# Reading the interface of a minibinder against a Nudix hydrolase

The target is a Nudix hydrolase domain-containing protein from Streptomycetaceae: MDDAEVTGPPATGPLATGPLGMELLSFHQEPENTQFDDARIGYALVVLWHEARVLMVLERDRDCWEVPGGGIDPGETPRQAAVRELHEETGQHIDPADLRFVGFACTRLPNRNVLYGALYTGGVVARQPFTPNAEISRLCWRAEGEALPGGRVQTVDEYLITLCEP

The starting design is a 70-residue minibinder: GEAERKARRRRESKEFLVRVFRRPGGFTEDDVSDEFVAENRPRFLEYWRDHRARDPDNEDVQNVVLFLEE

Structure prediction before any mutation:
Amino acid sequence: MDDAEVTGPPATGPLATGPLGMELLSFHQEPENTQFDDARIGYALVVLWHEARVLMVLERDRDCWEVPGGGIDPGETPRQAAVRELHEETGQHIDPADLRFVGFACTRLPNRNVLYGALYTGGVVARQPFTPNAEISRLCWRAEGEALPGGRVQTVDEYLITLCEP
Amino acid sequence: GEAERKARRRRESKEFLVRVFRRPGGFTEDDVSDEFVAENRPRFLEYWRDHRARDPDNEDVQNVVLFLEE
Repeated sequence: MDDAEVTGPPATGPLATGPLGMELLSFHQEPENTQFDDARIGYALVVLWHEARVLMVLERDRDCWEVPGGGIDPGETPRQAAVRELHEETGQHIDPADLRFVGFACTRLPNRNVLYGALYTGGVVARQPFTPNAEISRLCWRAEGEALPGGRVQTVDEYLITLCEP
Repeated sequence: GEAERKARRRRESKEFLVRVFRRPGGFTEDDVSDEFVAENRPRFLEYWRDHRARDPDNEDVQNVVLFLEE
């Protein structure tokens, strides 16, 4: 049995810590259809590339730049949720078959609950129009090293981006 | 009155916190207990006071800061 690769040995703490008490505890390179005994897979994220720039969204209530994503609806796979959330938040579309599954993020929330997130990545050849909405006020196609304009940055998501190859 | 305003602020602030943590956490009203708020109060105050300074007209942020300061 091949152990799933867990990125980096945590010394005594999480791999990354983000605003509002979110913690990335570990990252698991398991098959996409894996079920976990300790917690549910509750969300999906998309690291989306266009011309070596990654898409970030500014979430209104958190005032925080994040990778697009969100919860998984009843009857949805994590891959379907990733595509749906990407489109709902940003107007961007990618065929589900064009997303690459990267692995599962094991995250601890500020109520101490543990939750898994499915991480996807992919590229688009053209950007679609964006209209600000109730959840997302701005987009940024961020170049490597570029500062985001205003707001906080979800440092857990920055860590997750490093795991996604263009 | 004042009592009614405080009750509305509390209700609206808890609804806001549910919204903040619905993604990715799937929080409901039961997750935003008095214990949860108390355990996170210093972190949340620092966070939303900073947000209020950048967006002073945001009523949700104004309300949650006042609620947390109570």

The target's site combines nonpolar side chains (Leu20, Met22, Tyr43, Leu109, Pro110) with charged ones (Asp61, Arg62, Asp63, Arg152). The binder meets it mainly through helices 1 and 2 and the loop between them. All structures and binding changes here come from computer predictions, not laboratory measurements.

## 1. Pro24Ala

Is Pro24Ala, in helix 1, bad news for binding?

Result: Yes, predicted binding worsens. Proline rests against the target's Met22 and Tyr43, whereas alanine touches Arg62 instead. A methyl group is probably too small to cover that nonpolar surface.

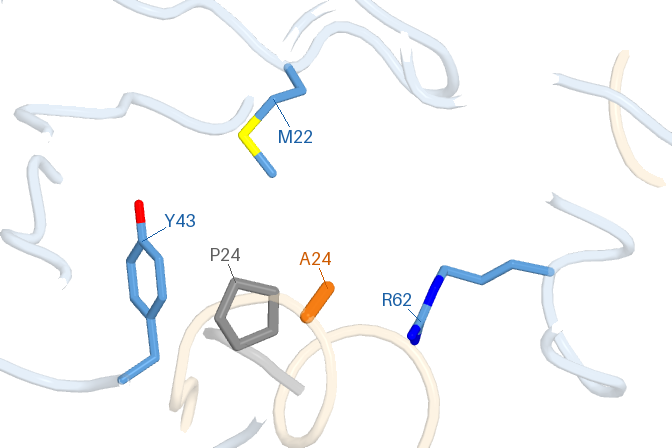
Pro24Ala with target Met22, Tyr43 and Arg62; close-ups show the old side chain in gray, the new in orange and target residues in blue. Only one of the repeated predictions is pictured each time, with dashes for its possible hydrogen bonds; some don't hold up in repeat predictions, and the text doesn't count them.

## 2. Tyr47Lys

Could Tyr47Lys, in helix 2, weaken the interaction?

Result: Yes, it likely weakens it greatly. Tyrosine contacts the target's Pro19, Leu20, Arg62 and Arg152, but the mutant cannot be placed reliably. A positive charge near those arginines may be the problem.

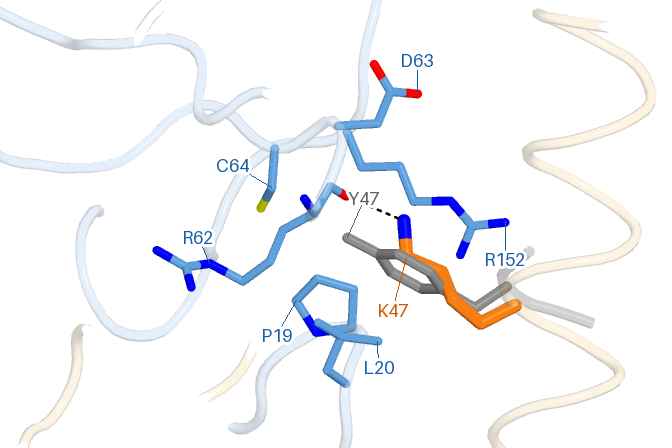
Tyr47Lys with target Pro19, Leu20, Arg62 and Arg152.

## 3. Asp31Glu

Does the loop mutant Asp31Glu show enhanced affinity over the best design so far?

Result: No, predicted affinity is diminished. Aspartate grazes the target's Asn111, while glutamate finds no lasting partner. Binder Phe27 also leaves target Leu109, suggesting that the longer side chain unsettles the loop.

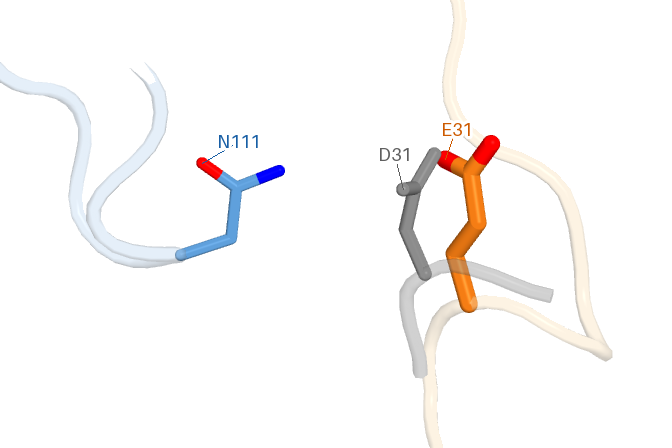
Asp31Glu with target Asn111.

## 4. Phe16Tyr

Would Phe16Tyr, in helix 1, disrupt binding?

Result: Yes, modelled binding suffers. Both rings lie against the target's Asp61, and tyrosine adds a hydrogen bond to its backbone. The contacts leave this loss unexplained.

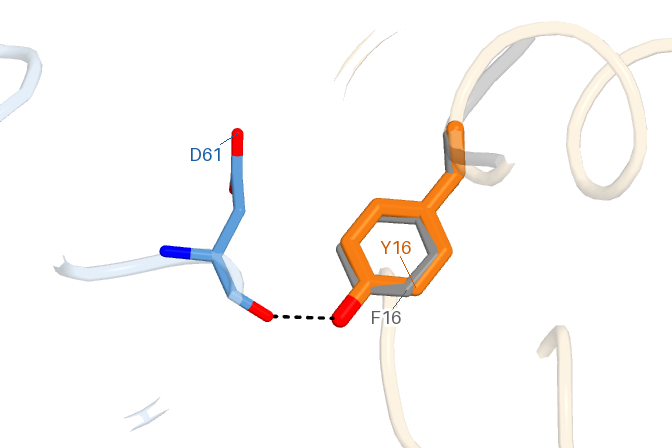
Phe16Tyr with target Asp61.

## 5. Glu46Phe

With Glu46Phe, in helix 2, does the binder become less sticky?

Result: Yes, it is predicted to be less sticky. Either side chain only brushes the target's Arg152, so the contacts offer no clear cause.

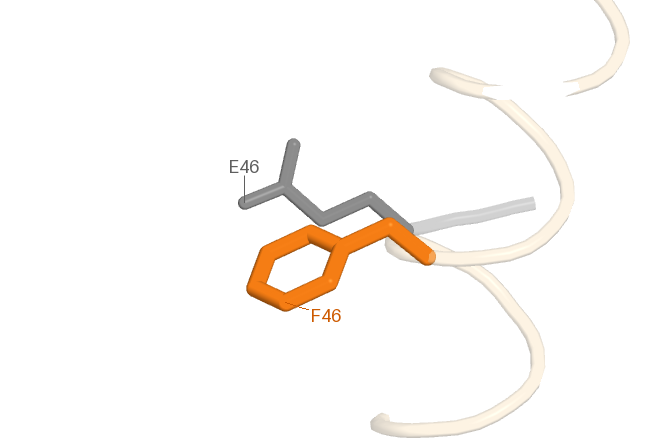
Glu46Phe, with no target residue near enough to draw.

## 6. Arg23Glu

May I ask whether Arg23Glu, in helix 1, is bad news?

Result: No, the prediction is neither good nor bad. Arginine's salt bridges to target Glu89 and Glu135 disappear, and glutamate sits near the like charges of Glu85 and Glu89. A hydrogen bond to the target's Gly71 backbone may compensate. Arginine stays.

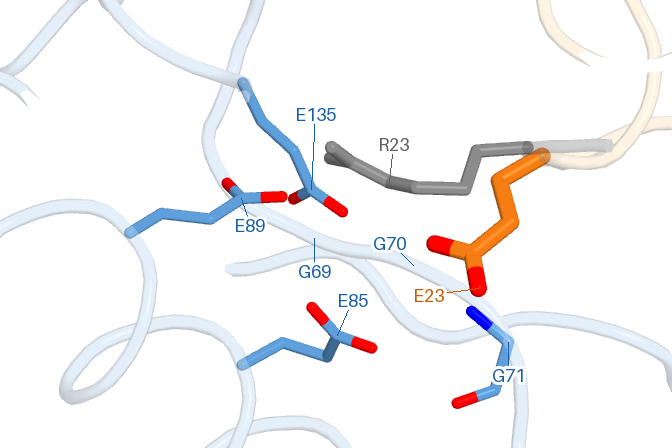
Arg23Glu with target Gly71, Glu85, Glu89 and Glu135.

## 7. Glu46Ser

Could Glu46Ser weaken the interaction?

Result: Unlikely; it should stay similar. Serine, like glutamate, only skims the target's Arg152, so the charge seems dispensable here. Glutamate remains.

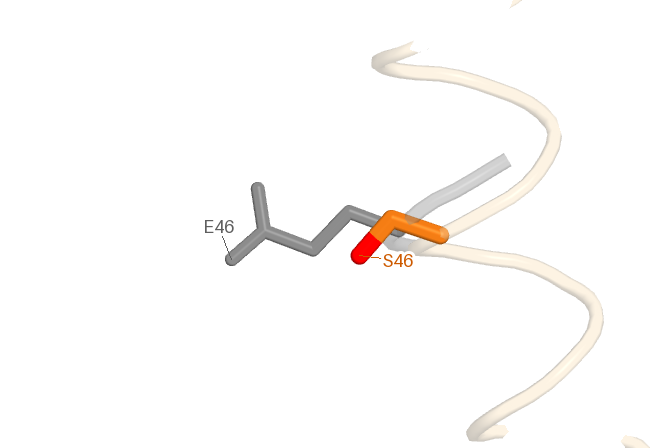
Glu46Ser, with no target residue close enough to show.

## 8. Phe44Lys

Does Phe44Lys, in helix 2, enhance affinity?

Result: No, predicted affinity falls sharply. Phenylalanine leans on the target's Leu20, and with lysine no dependable bound arrangement emerges. A charged group is probably costly against this greasy surface.

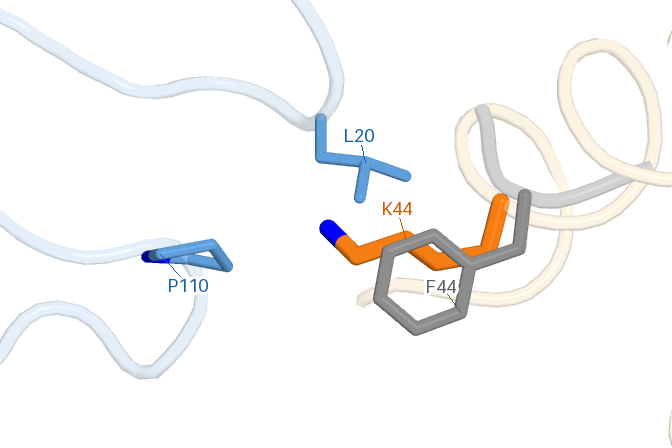
Phe44Lys with target Leu20 and Pro110.

## 9. Phe27Trp

Would Phe27Trp, in the loop, disrupt binding?

Result: Yes, computed binding is weaker. Both rings reach the target's Leu109 and Asn111, but binder Arg43 loses target Leu20, and binder Arg23 loses a hydrogen bond to target Arg62. The larger ring may nudge the binder out of position.

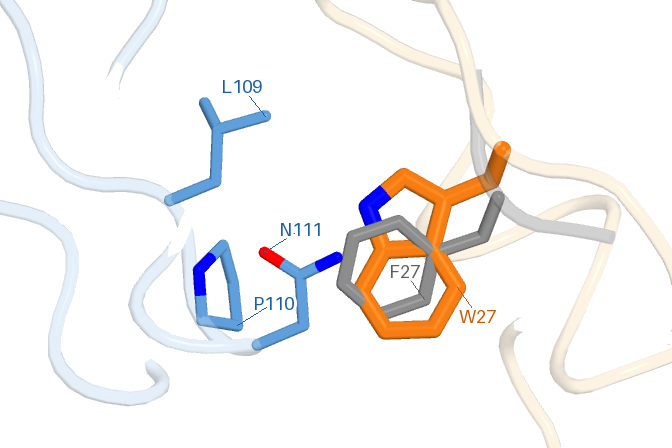
Phe27Trp with target Leu109, Pro110 and Asn111.

## 10. Tyr47Asn

With Tyr47Asn, does the binder become less sticky?

Result: No, it is predicted to become stickier, and this is now the best design so far. Asparagine gives up the target's Pro19 but keeps the Leu20 contact and the hydrogen bond to the Arg62 backbone. It adds a hydrogen bond to target Arg152, which also forms a salt bridge with binder Glu46. A small, neutral polar group seems to suit these arginines.

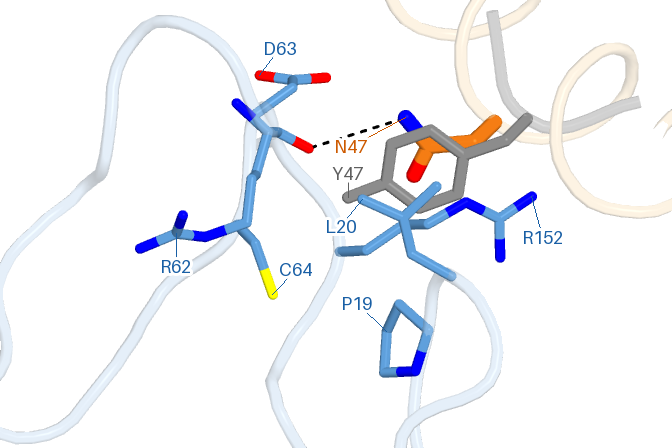
Tyr47Asn with target Pro19, Leu20, Arg62 and Arg152.

## 11. Trp48Phe

Is Trp48Phe, in helix 2, bad news for binding?

Result: No, the prediction is good news, and the mutation joins Tyr47Asn. Phenylalanine still covers the target's Leu20, though tryptophan's hydrogen bond to the Asp61 backbone is gone. Binder Arg23 trades its salt bridges for one with target Glu66. Perhaps the smaller ring lets the helices settle more comfortably.

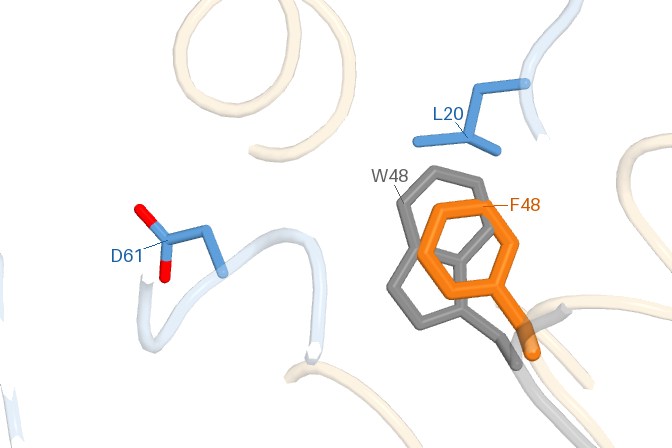
Trp48Phe with target Leu20 and Asp61.

## 12. Arg23Lys

Could Arg23Lys weaken the interaction?

Result: Unlikely; it should remain about the same. Arginine now pairs with the target's Glu66 and Asp157, whereas lysine pairs with Glu85, Glu89 and Glu135. This acidic region apparently offers interchangeable partners. Arginine is retained.

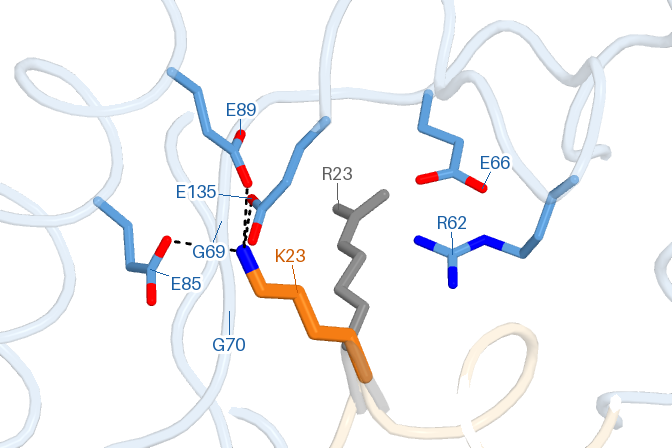
Arg23Lys with target Glu66, Glu85, Glu89 and Glu135.

## 13. Pro24Tyr

Does Pro24Tyr enhance affinity over the best design so far?

Result: Yes, predicted affinity is enhanced, and the mutation is carried forward. In this background proline touches the target's Tyr43 and Leu109; tyrosine keeps both and reaches Met22. The backbone of binder Gly25 also gains a hydrogen bond to target Arg40. The ring plausibly fills space that proline and alanine leave open.

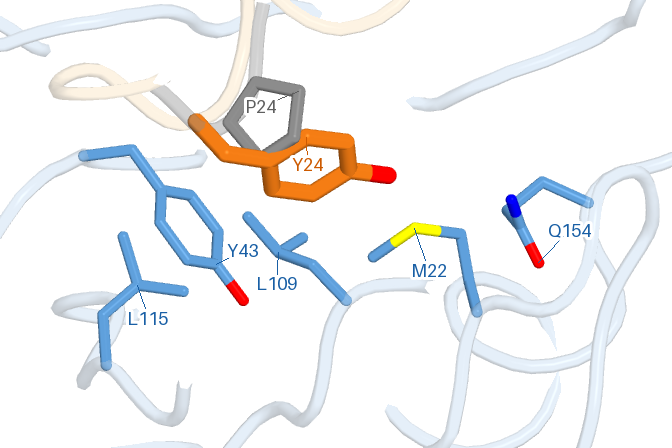
Pro24Tyr with target Met22, Tyr43 and Leu109.

## 14. His51Phe

Would His51Phe, in helix 2, disrupt binding?

Result: Yes, predicted binding declines. Both side chains contact the target's Asp61 and Asp63, but only histidine can hydrogen-bond to the Arg60 backbone. This polar loop seems to prefer a polar ring.

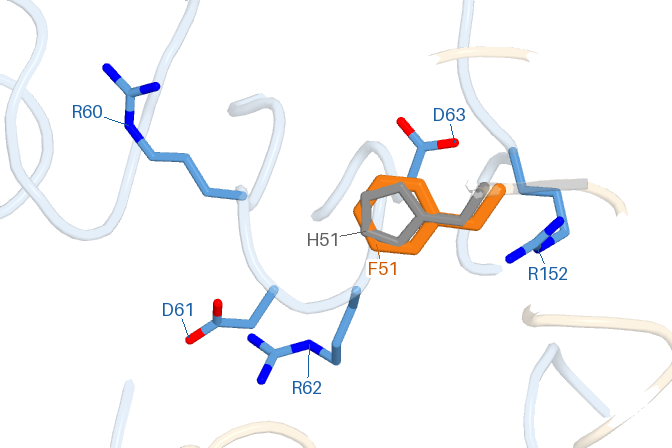
His51Phe with target Arg60, Asp61 and Asp63.

## 15. Glu46Ile

With Glu46Ile, does the binder become less sticky?

Result: No, it is expected to be equally sticky. Glutamate's salt bridge to the target's Arg152 has already lapsed with Pro24Tyr, and isoleucine makes similarly marginal contact. Glutamate stays.

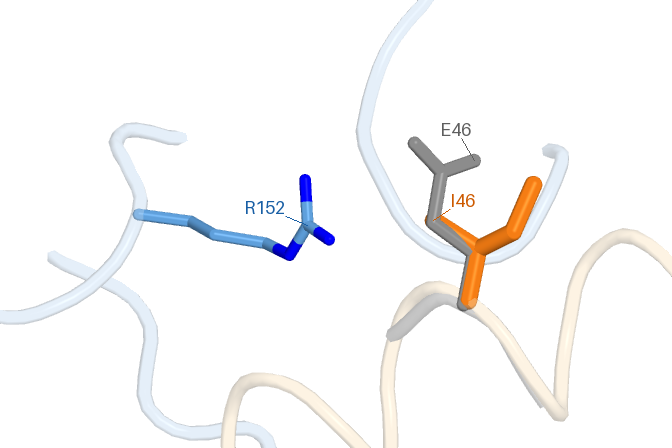
Glu46Ile with target Arg152.

## 16. Phe36Ala

May I ask whether Phe36Ala, in helix 2, is bad news?

Result: Yes, the prediction is very bad news. Phenylalanine lies across the target's Pro110 and Asn111, while alanine holds no stable contact. Binder Phe21 and Arg43 also lose target Leu20, suggesting that this ring steadies the wider interface.

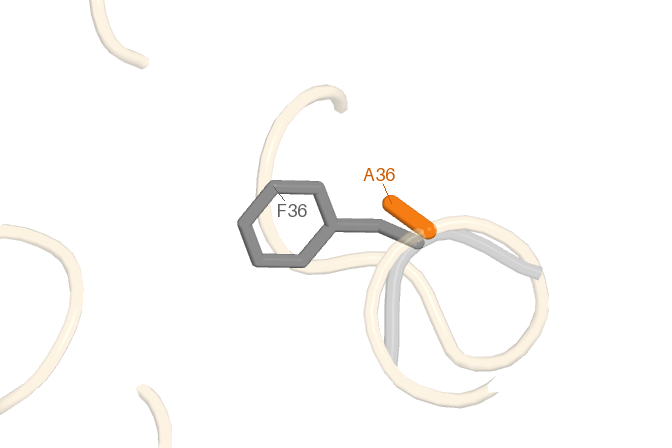
Phe36Ala, with the old binder laid onto the new pose and no target residue near enough to draw.

## 17. Phe21Ile

Could Phe21Ile, in helix 1, weaken the interaction?

Result: Yes, it likely weakens it severely. Phenylalanine spans the target's Leu20, Met22 and Pro110, whereas isoleucine meets only Pro110 and Asn111. Binder Arg23 and Gly25 lose hydrogen bonds too. The branched side chain probably lacks the ring's reach.

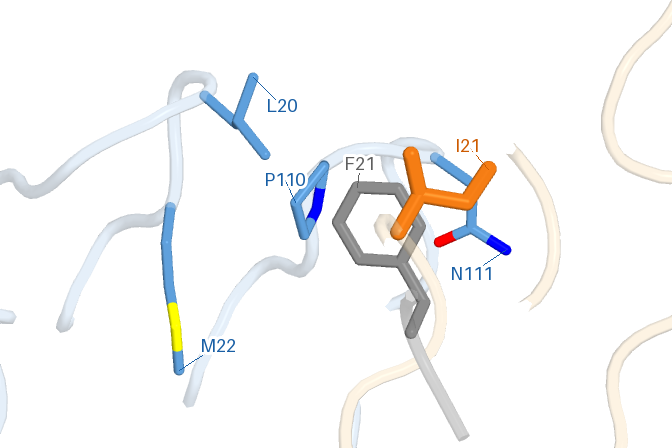
Phe21Ile with target Leu20, Met22, Pro110 and Asn111.

## 18. Phe21Leu

Does Phe21Leu enhance affinity?

Result: No, computed affinity is greatly diminished. Leucine retains the target's Leu20 and Pro110 but, like isoleucine, misses Met22, and binder Phe44 loses target Pro110. Being hydrophobic seems insufficient without the broad, flat shape.

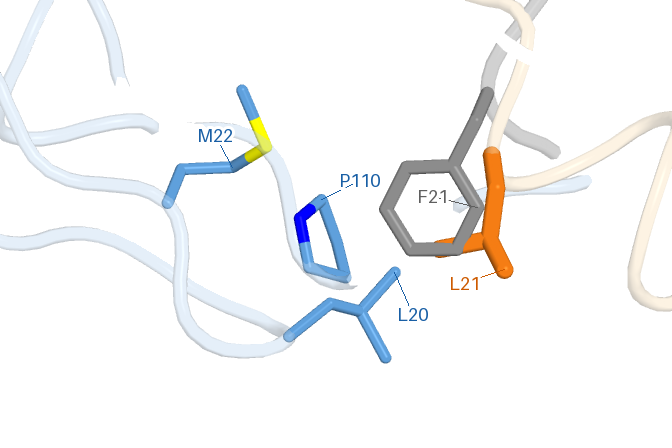
Phe21Leu with target Leu20, Met22 and Pro110.

## 19. Val20Asp

Would Val20Asp, in helix 1, disrupt binding?

Result: Yes, modelled binding is badly disrupted. Valine nestles against the target's Asp61 and Arg62. Aspartate keeps the backbone hydrogen bond to Arg62, but loses Asp61 and lies near target Glu59. Repulsion from these acids is a plausible cause.

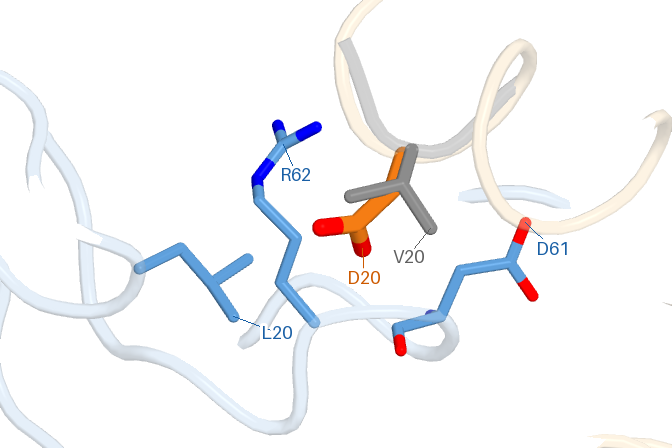
Val20Asp with target Leu20, Asp61 and Arg62.

## What this target wants

The best design overall carries Pro24Tyr, Tyr47Asn and Trp48Phe. It is predicted to bind far better than the start, with a confidently modelled interface.

Its sequence is: GEAERKARRRRESKEFLVRVFRRYGGFTEDDVSDEFVAENRPRFLENFRDHRARDPDNEDVQNVVLFLEE

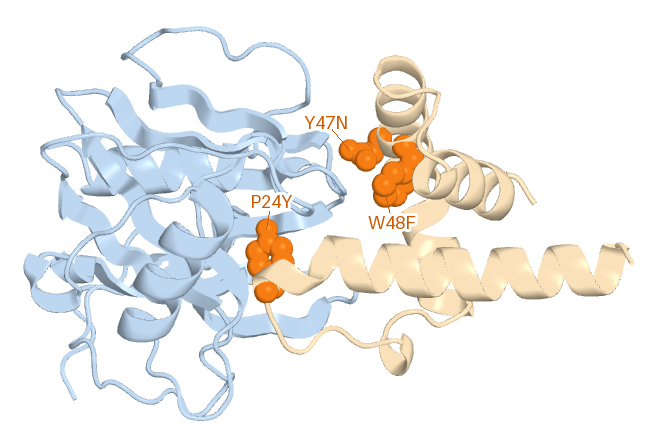
The whole final complex, with the target in pale blue, the binder in pale orange and side chains that differ from the start as orange spheres.

The predictions favor aromatic coverage of the target's Leu20, Met22, Tyr43, Leu109 and Pro110, supplied by binder Phe21, Tyr24, Phe27, Phe36, Phe44 and Phe48. Size needs matching to the position: phenylalanine beats tryptophan at 27 and 48, while tyrosine beats proline at 24.

Along the charged part of the site, they favor neutral, polar Asn47 beside target Arg152, His51 for hydrogen bonding to the target's Arg60 backbone, and nonpolar Phe16 and Val20 against target Asp61. The binder's loop does better with aspartate than glutamate at 31. Binder position 23 tolerates either charge, and 46 accepts serine or isoleucine, though phenylalanine fares worse.

Above all, the predictions argue against shrinking the binder's rings at 21 or 36, placing lysine at 44 or 47, or putting aspartate at 20.